# Fitting a nanobody to a Bacillus L,D-transpeptidase domain

The nanobody in this study covered a patch of short strands and loops on a Bacillus protein containing an L,D-transpeptidase catalytic domain. The strands offered hydrophobic side chains and exposed backbone, while the loops carried many polar and charged groups. All structures and shifts in binding described here were computed, and none was measured.

Target sequence: MSSPRGKYTIGSAFGRQGNPGTKLPFINLTQNHVWVDDSTSPYYNTLQEKPVRGRWKSAKNMYIPAYDYGFVINYNTESRTPYKGSAIFFHVSTSWTEGCTGVDKQNVIDMLRWIDPGKNPVIIQTPEHELTNY

Starting nanobody: QVQLVESGGGLVQAGGSLRLSCAASGFTISDYLMHWYRQAPGKEREWVAAIISGDGRTHYADSVKGRFTISRDNAKNTVYLQMNSLKPEDTAVYYCNVEIIRGGIPTGKYWGQGTQVTVSS

Predicted starting complex, target first:
């Protein structure tokens, strides 16, 4: 399946390291937070908390270093159509590269501080941005 | 103001049927994820069935598949649970629930006060 192209609204911010000063709604991630990627679940493509109690068969663990800071790009977050894919997150890049980790994390923090939901911000997704969408 | 009012509970013999209703006000039911849950005495509340926003895809817990049907009437802003082939283990208070999800994020959950279903042998 090709990557989705388009203009998408920005959703909630999230992170493991506390609100960095964003005007976006901010979710403090815990070890119980998952993003449901089971397309047969009524909870597909939503943030949920363990325990599962039979509500989905699979979910992405959200409590990982890449999600020290990030925000939701609103792809398939309203219709939640099976097989169109789950949410896209803008987040800290994977991070064993010295110097790059600090710069990448700081760039996410700077974006989160700059984004103003009152100005209806959007993100435009093209093939050139694939590295940052995952 | 979001309100959910369940009705249709009662006493029924095993093998029988009941239809529960959940009248909603303060929001449009087709825009949100609607659920039925139940809670038997001394047990934790458990999920029973869901109908998803938009196209109305339905989902069921394994314990009720084939016996229960969730549906909605958008004109009446009402969700239903048709319960057939009832068993004593279906005895519980049944709750209607709406989950408000914006951009994949739950922002609110609202519960009705419940309706009692008692299935005798």
């Amino acid at each position: 399946m090709s990557s989705p192209r388009g203009k998408y609204t920005i959703g909630s911010a999230f992170g493991r390291q506390g609100n960095p000063g964003t005007k976006l709604p901010f979710i403090n991630l815990t070890q119980n937070h998952v993003w449901v990627d089971d397309s047969t679940s009524p909870y597909y493509n939503t943030l949920q908390e363990k325990p599962v109690r039979g509500r989905w068969k699979s979910a992405k663990n959200m409590y990982i270093p890449a999600y020290d800071y990030g925000f939701v790009i609103n792809y398939n977050t309203e219709s939640r159509t099976p097989y169109k894919g789950s949410a896209i997150f803008f987040h800290v890049s994977t991070s064993w590269t010295e110097g790059c980790t600090g710069v990448d994390k700081q760039n996410v923090i700077d974006m989160l501080r700059w984004i103003d939901p009152g100005k209806n911000p959007v993100i435009i997704q093209t093939p050139e941005h694939e590295l940052t969408n995952y | 103001q979001v309100q959910l009012v369940e009705s249709g509970g009662g006493l029924v013999q095993a093998g029988g049927s009941l239809r529960l209703s959940c009248a909603a006000s303060g929001f449009t039911i087709s825009d949100y994820l609607m659920h039925w849950y139940r809670q038997a005495p001394g047990k934790e509340r458990e999920w029973v069935a869901a109908i998803i926003s938009g196209d109305g895809r339905t989902h069921y817990a394994d314990s009720v598949k084939g016996r229960f049907t969730i549906s909605r009437d958008n004109a009446k802003n009402t969700v239903y649970l048709q319960m057939n082939s009832l068993k004593p283990e279906d005895t519980a208070v049944y709750y209607c629930n709406v989950e408000i999800i914006r951009g994949g994020i739950p922002t609110g959950k609202y519960w009705g006060q419940g309706t009692q279903v008692t299935v005798s042998s």

Residues are numbered sequentially along each chain, without an antibody numbering scheme. In the starting model, the nanobody's CDR1 and CDR2 loops gathered around target P42 and Y43, and CDR3 lay against the strand bearing target T46 and L47. A script made each mutant from the best design so far.

## CDR3 and the target's strands

The first mutant combined R57A and P106H, and its predicted binding was far weaker. Nanobody R57 had hydrogen-bonded to the backbone of target S79, while P106 had rested against target L47. Alanine cannot make that side-chain bond, and histidine lacks proline's rigidity. Either loss could have mattered, but the mutant could not be placed reliably on the target.

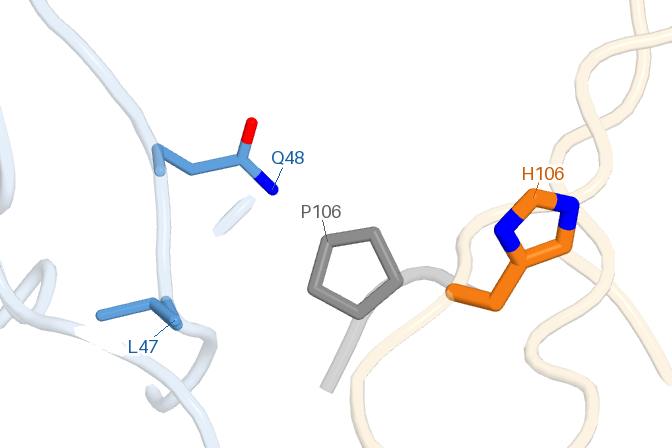
P106H is overlaid on the earlier design's pose near target L47 and Q48, with the old side chain gray, the new one orange and target residues blue. In every panel, a dashed line is a polar contact in that particular model; only those that persist from model to model count as bonds in the text.

I101R, alone, also made predicted binding much weaker. The nanobody's isoleucine had packed against target T46, and with arginine no dependable complex emerged. A long, charged side chain probably suited this spot less well than a compact hydrophobic one.

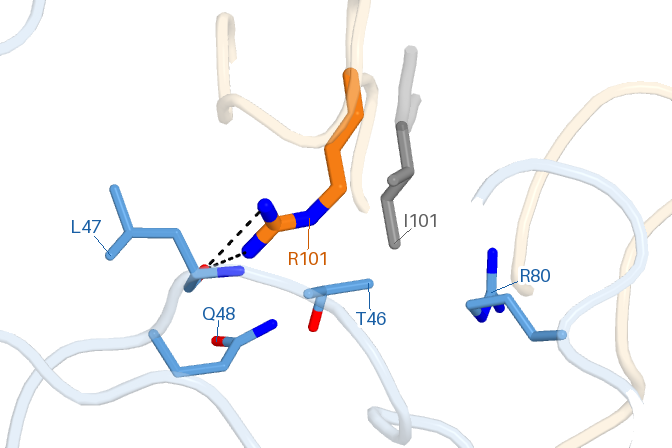
I101R is shown with target T46, L47, Q48 and R80.

With L33V and G104K together, predicted binding was far weaker. Nanobody L33 had touched target Y43, and G104 had formed a backbone-to-backbone hydrogen bond with target L47. Such a close approach may leave little room for lysine, although the mutant's placement was uncertain and the shorter valine could also have contributed.

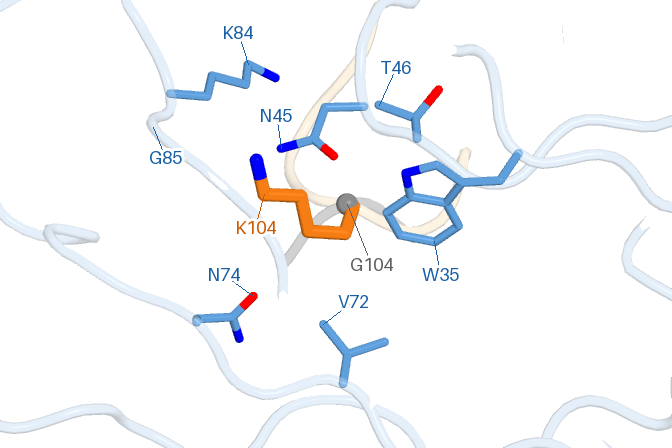
G104K appears among target residues including W35, N45, T46 and V72.

Pairing E99P with G103Y weakened predicted binding greatly. Nanobody E99 had only grazed target Y43 and Q48, while the backbone of G103 had hydrogen-bonded to target E78. Adding a proline and removing a glycine both restrict a loop's shape, but there was no trustworthy complex to show the consequences.

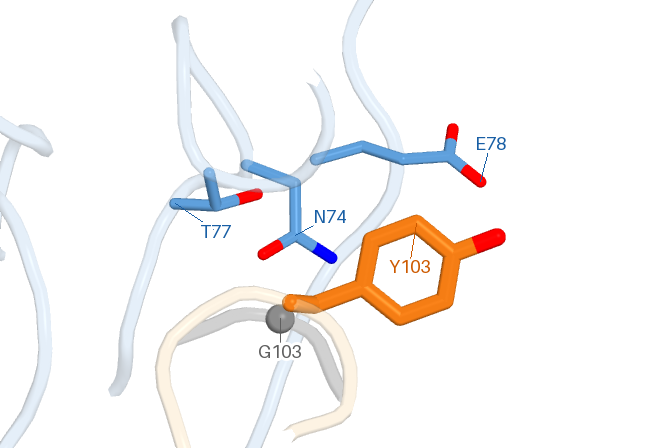
G103Y, from the double mutant, is drawn beside target N74, T77 and E78.

G103A with I105V gave weaker predicted binding and no well-defined arrangement. Nanobody I105 had nestled among target S12, I27, W35 and L47, a largely hydrophobic patch that valine might fill less completely. Alanine might also have disturbed the backbone bond from position 103 to target E78.

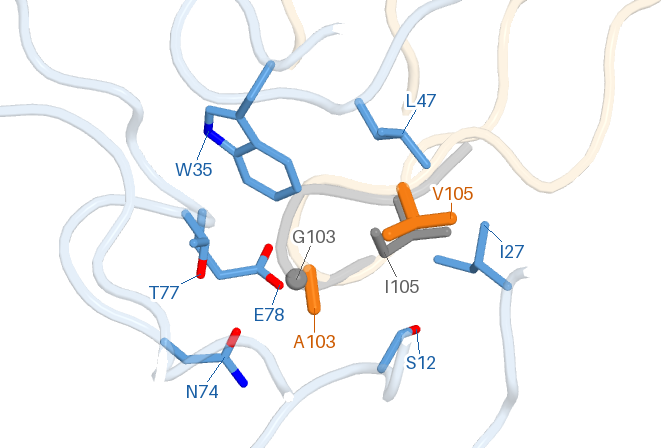
I105V and G103A are shown with target residues including I27, W35, L47 and E78.

G103Y by itself left predicted binding about the same. The new tyrosine lay against target N74 and E78, and the position still hydrogen-bonded to E78, so there seemed to be room for a ring but no net benefit. This suggested that the earlier E99P and G103Y mutant had suffered from the proline, alone or in combination. The tyrosine was not kept.

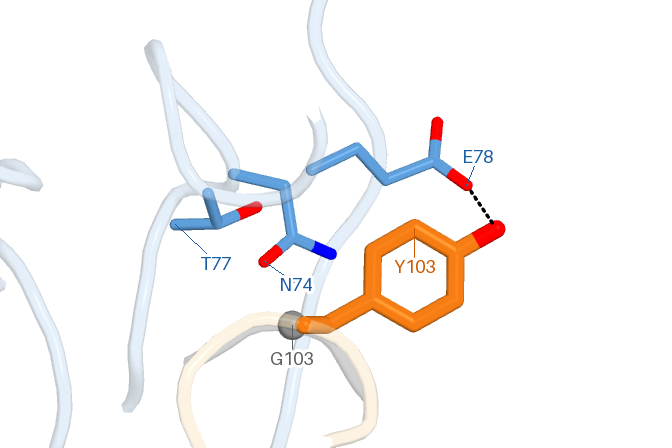
The single change G103Y is drawn with target N74, T77 and E78.

Predicted binding was much weaker for G103P plus P106L, and the complex was too uncertain to interpret. Proline has no backbone NH, so at nanobody position 103 it could not donate a hydrogen bond to target E78. Leucine at 106 may also have loosened the loop where it met target L47. The starting nanobody remained the best design so far.

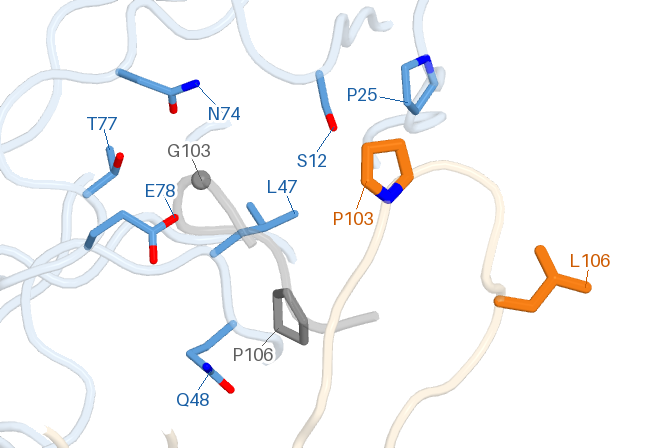
G103P and P106L are superimposed on the earlier design's pose, near target residues including L47, Q48 and E78.

## CDR2 and the tip of CDR3

I52N, in CDR2, made predicted binding stronger. The isoleucine had only brushed target P42, and the asparagine lightly touched both P42 and R80. A polar amide may be more comfortable than a hydrophobic group beside an arginine, but such faint contacts did not really explain the gain. This mutant became the best design so far.

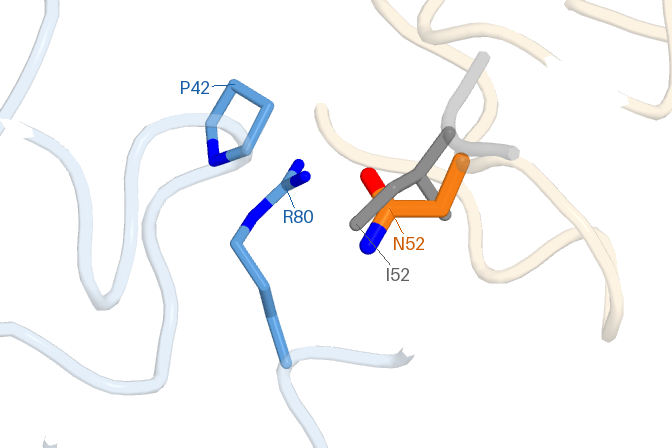
I52N is shown with target P42 and R80.

On that background, H59L and I101W produced far weaker predicted binding. Nanobody H59 had hydrogen-bonded to the backbone of target T40 and leaned on S41 and P42, while nanobody I101 had met target T46. Leucine cannot supply that bond, and tryptophan may have been too bulky. The model offered no reliable complex in which to check either idea.

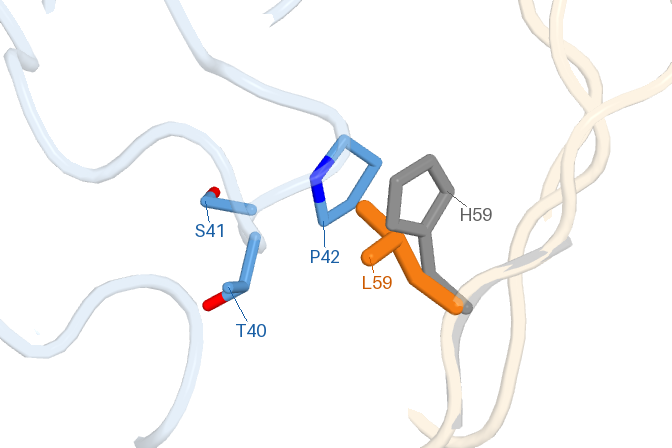
H59L is placed on the earlier design's pose beside target T40, S41 and P42.

The mutant carrying N52G and G104L was predicted to bind much more weakly, with no settled position on the target. It lost the asparagine near target P42 and R80, and it added a side chain where the nanobody's backbone had paired with target L47. Both changes were plausible causes.

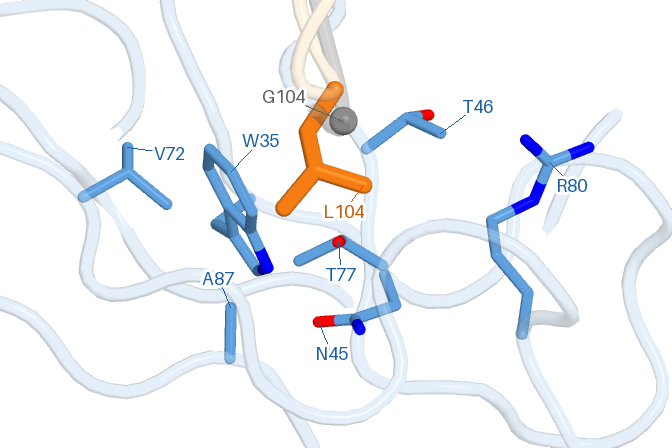
G104L appears among target residues including W35, N45, T46 and V72.

G104N was then made alone, and predicted binding was again far weaker. No convincing complex replaced the one in which glycine had bonded to target L47. Every mutant with a side chain here, whether charged, hydrophobic or polar, had fared badly, though only this one isolated the position. The loop likely needed glycine's small size or its unusual backbone freedom.

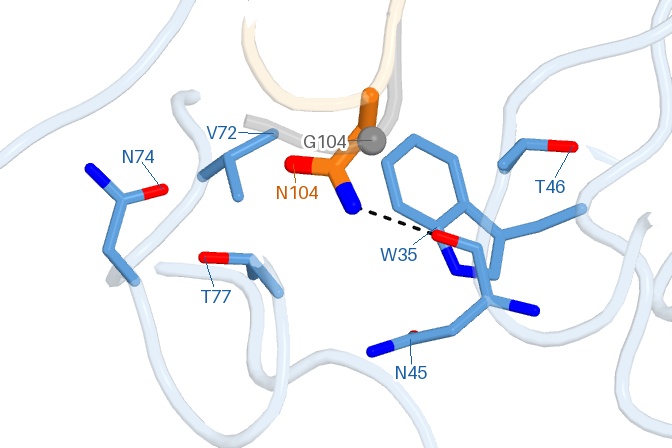
G104N is drawn with target residues including W35, N45, T46 and N74.

Much weaker predicted binding also followed I105H. The nanobody's isoleucine had fitted against target S12, I27, W35 and L47, whereas the histidine mutant had no clear placement. A flat, polar ring was probably a poor match for this greasy surface. Together with the valine-containing mutant, this hinted that both shape and hydrophobicity counted.

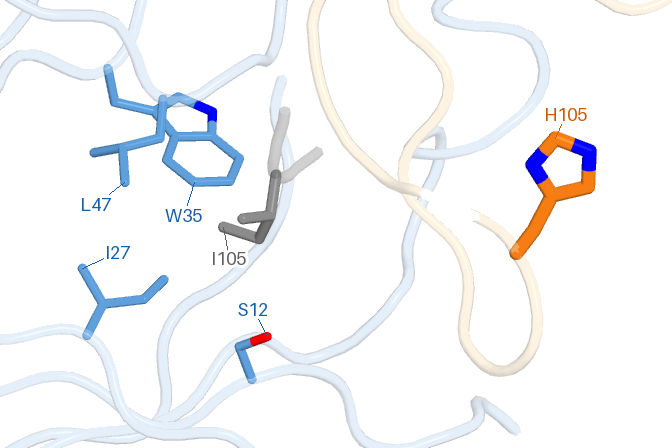
I105H is overlaid on the earlier design's pose with target S12, I27, W35 and L47.

## Around the target's P42 loop and the interface rim

L33M and S53T, added to the I52N design, strengthened predicted binding, and both were carried forward. In the best design so far, nanobody L33 had rested on target P42, and methionine did the same. Neither serine nor threonine at nanobody position 53 made a lasting target contact. The flexible methionine may have fitted the proline ring better, but the contacts did not reveal which change helped.

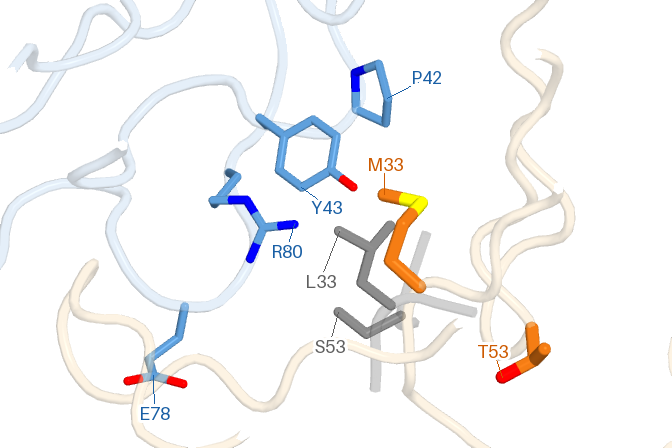
L33M and S53T are shown with target P42, Y43, E78 and R80.

Predicted binding grew stronger with D31N and K109S, and this mutant became the best design so far. Nanobody K109 had sat near target R55, so the serine, which made no stable contact, plausibly relieved repulsion between positive charges. Nanobody position 31 had no consistent contact before or after, yet a contribution from D31N could not be excluded. Elsewhere, nanobody R57 gained packing against target P82.

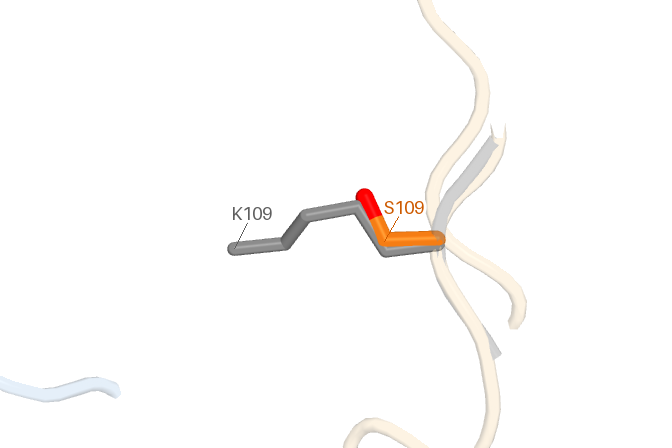
K109S is shown with no target residue near enough to draw.

Combining H59S with E99Y left predicted binding far weaker and the complex poorly defined. Nanobody H59 had bonded to the backbone of target T40 and touched P42, and nanobody E99 had by now acquired a hydrogen bond to target Q48. Serine was perhaps too short to stand in for histidine, and tyrosine may not have reproduced the glutamate's bond. Neither change was kept.

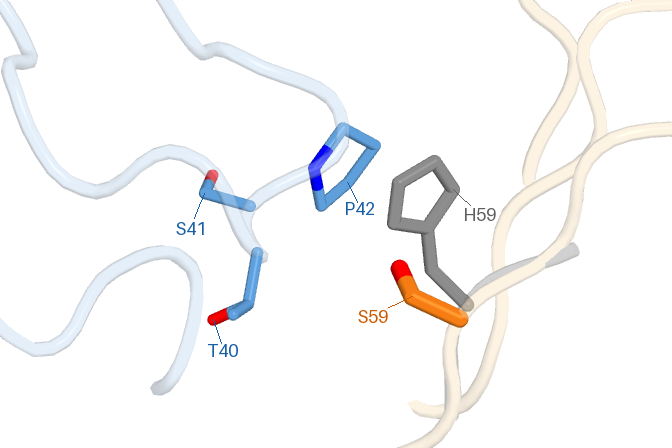
H59S is superimposed on the earlier design's pose near target T40, S41 and P42.

T53S with P106Q resulted in weaker predicted binding. Nanobody position 53 still had no regular target contact, while glutamine at 106 gave up the proline's packing on target L47. Hydrogen bonds from nanobody H35, R57 and E99 to target Y43, the R80 backbone and Q48, respectively, also disappeared, although E99 now lay against Y43. A looser CDR3 might have shifted the whole interface, but the return to serine could have played a part.

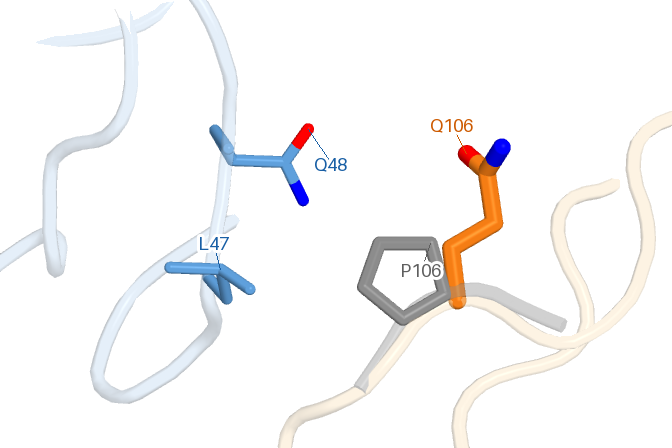
P106Q is drawn beside target L47 and Q48.

## The interface as a whole

The best design overall carried D31N, L33M, I52N, S53T and K109S. Its predicted binding was far stronger than that of the starting nanobody, and its interface was modelled with confidence.

Final nanobody: QVQLVESGGGLVQAGGSLRLSCAASGFTISNYMMHWYRQAPGKEREWVAAINTGDGRTHYADSVKGRFTISRDNAKNTVYLQMNSLKPEDTAVYYCNVEIIRGGIPTGSYWGQGTQVTVSS

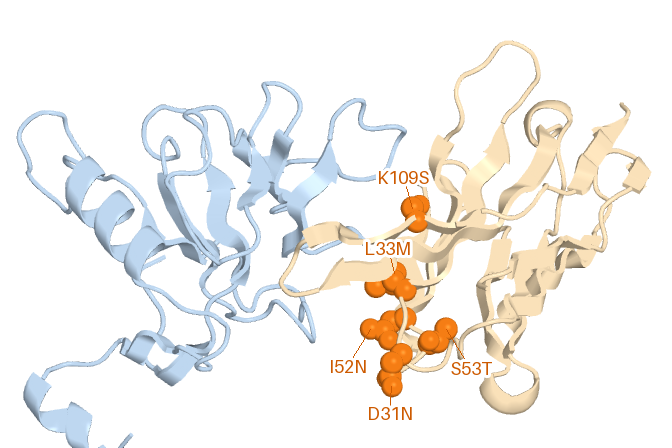
The final complex is shown with the target pale blue, the nanobody pale orange and the side chains that differ from the start as orange spheres.

Along the target's strands, the predictions favored a close, mostly hydrophobic fit from CDR3. Single changes gave the clearest support for isoleucine at nanobody position 101 against target T46, glycine at 104 pairing with the backbone of target L47, and isoleucine at 105 in the patch around target I27 and W35. Proline at 106 also seemed preferred, though it was only changed alongside other residues.

Around target P42 and Y43, the favored design supplied packing from M33, W47 and A50 on the proline, and hydrogen bonds from H35 and Y37 to the tyrosine. Nanobody H59 and R57 bonded to the backbone of target loops, and nanobody E99 to target Q48, so side chains with similar reach and hydrogen-bonding ability looked worth keeping. In the framework, W47 also made a backbone bond to target R53, and D62 formed a salt bridge with target K57, although nanobody K65 left a like charge nearby.

Overall, the predictions favored preserving this core and adjusting its edges, with a small polar residue at nanobody position 52 and probably no positive charge facing target R55. They argued against a side chain at nanobody position 104, arginine at 101 and histidine at 105, and more tentatively against new prolines in CDR3.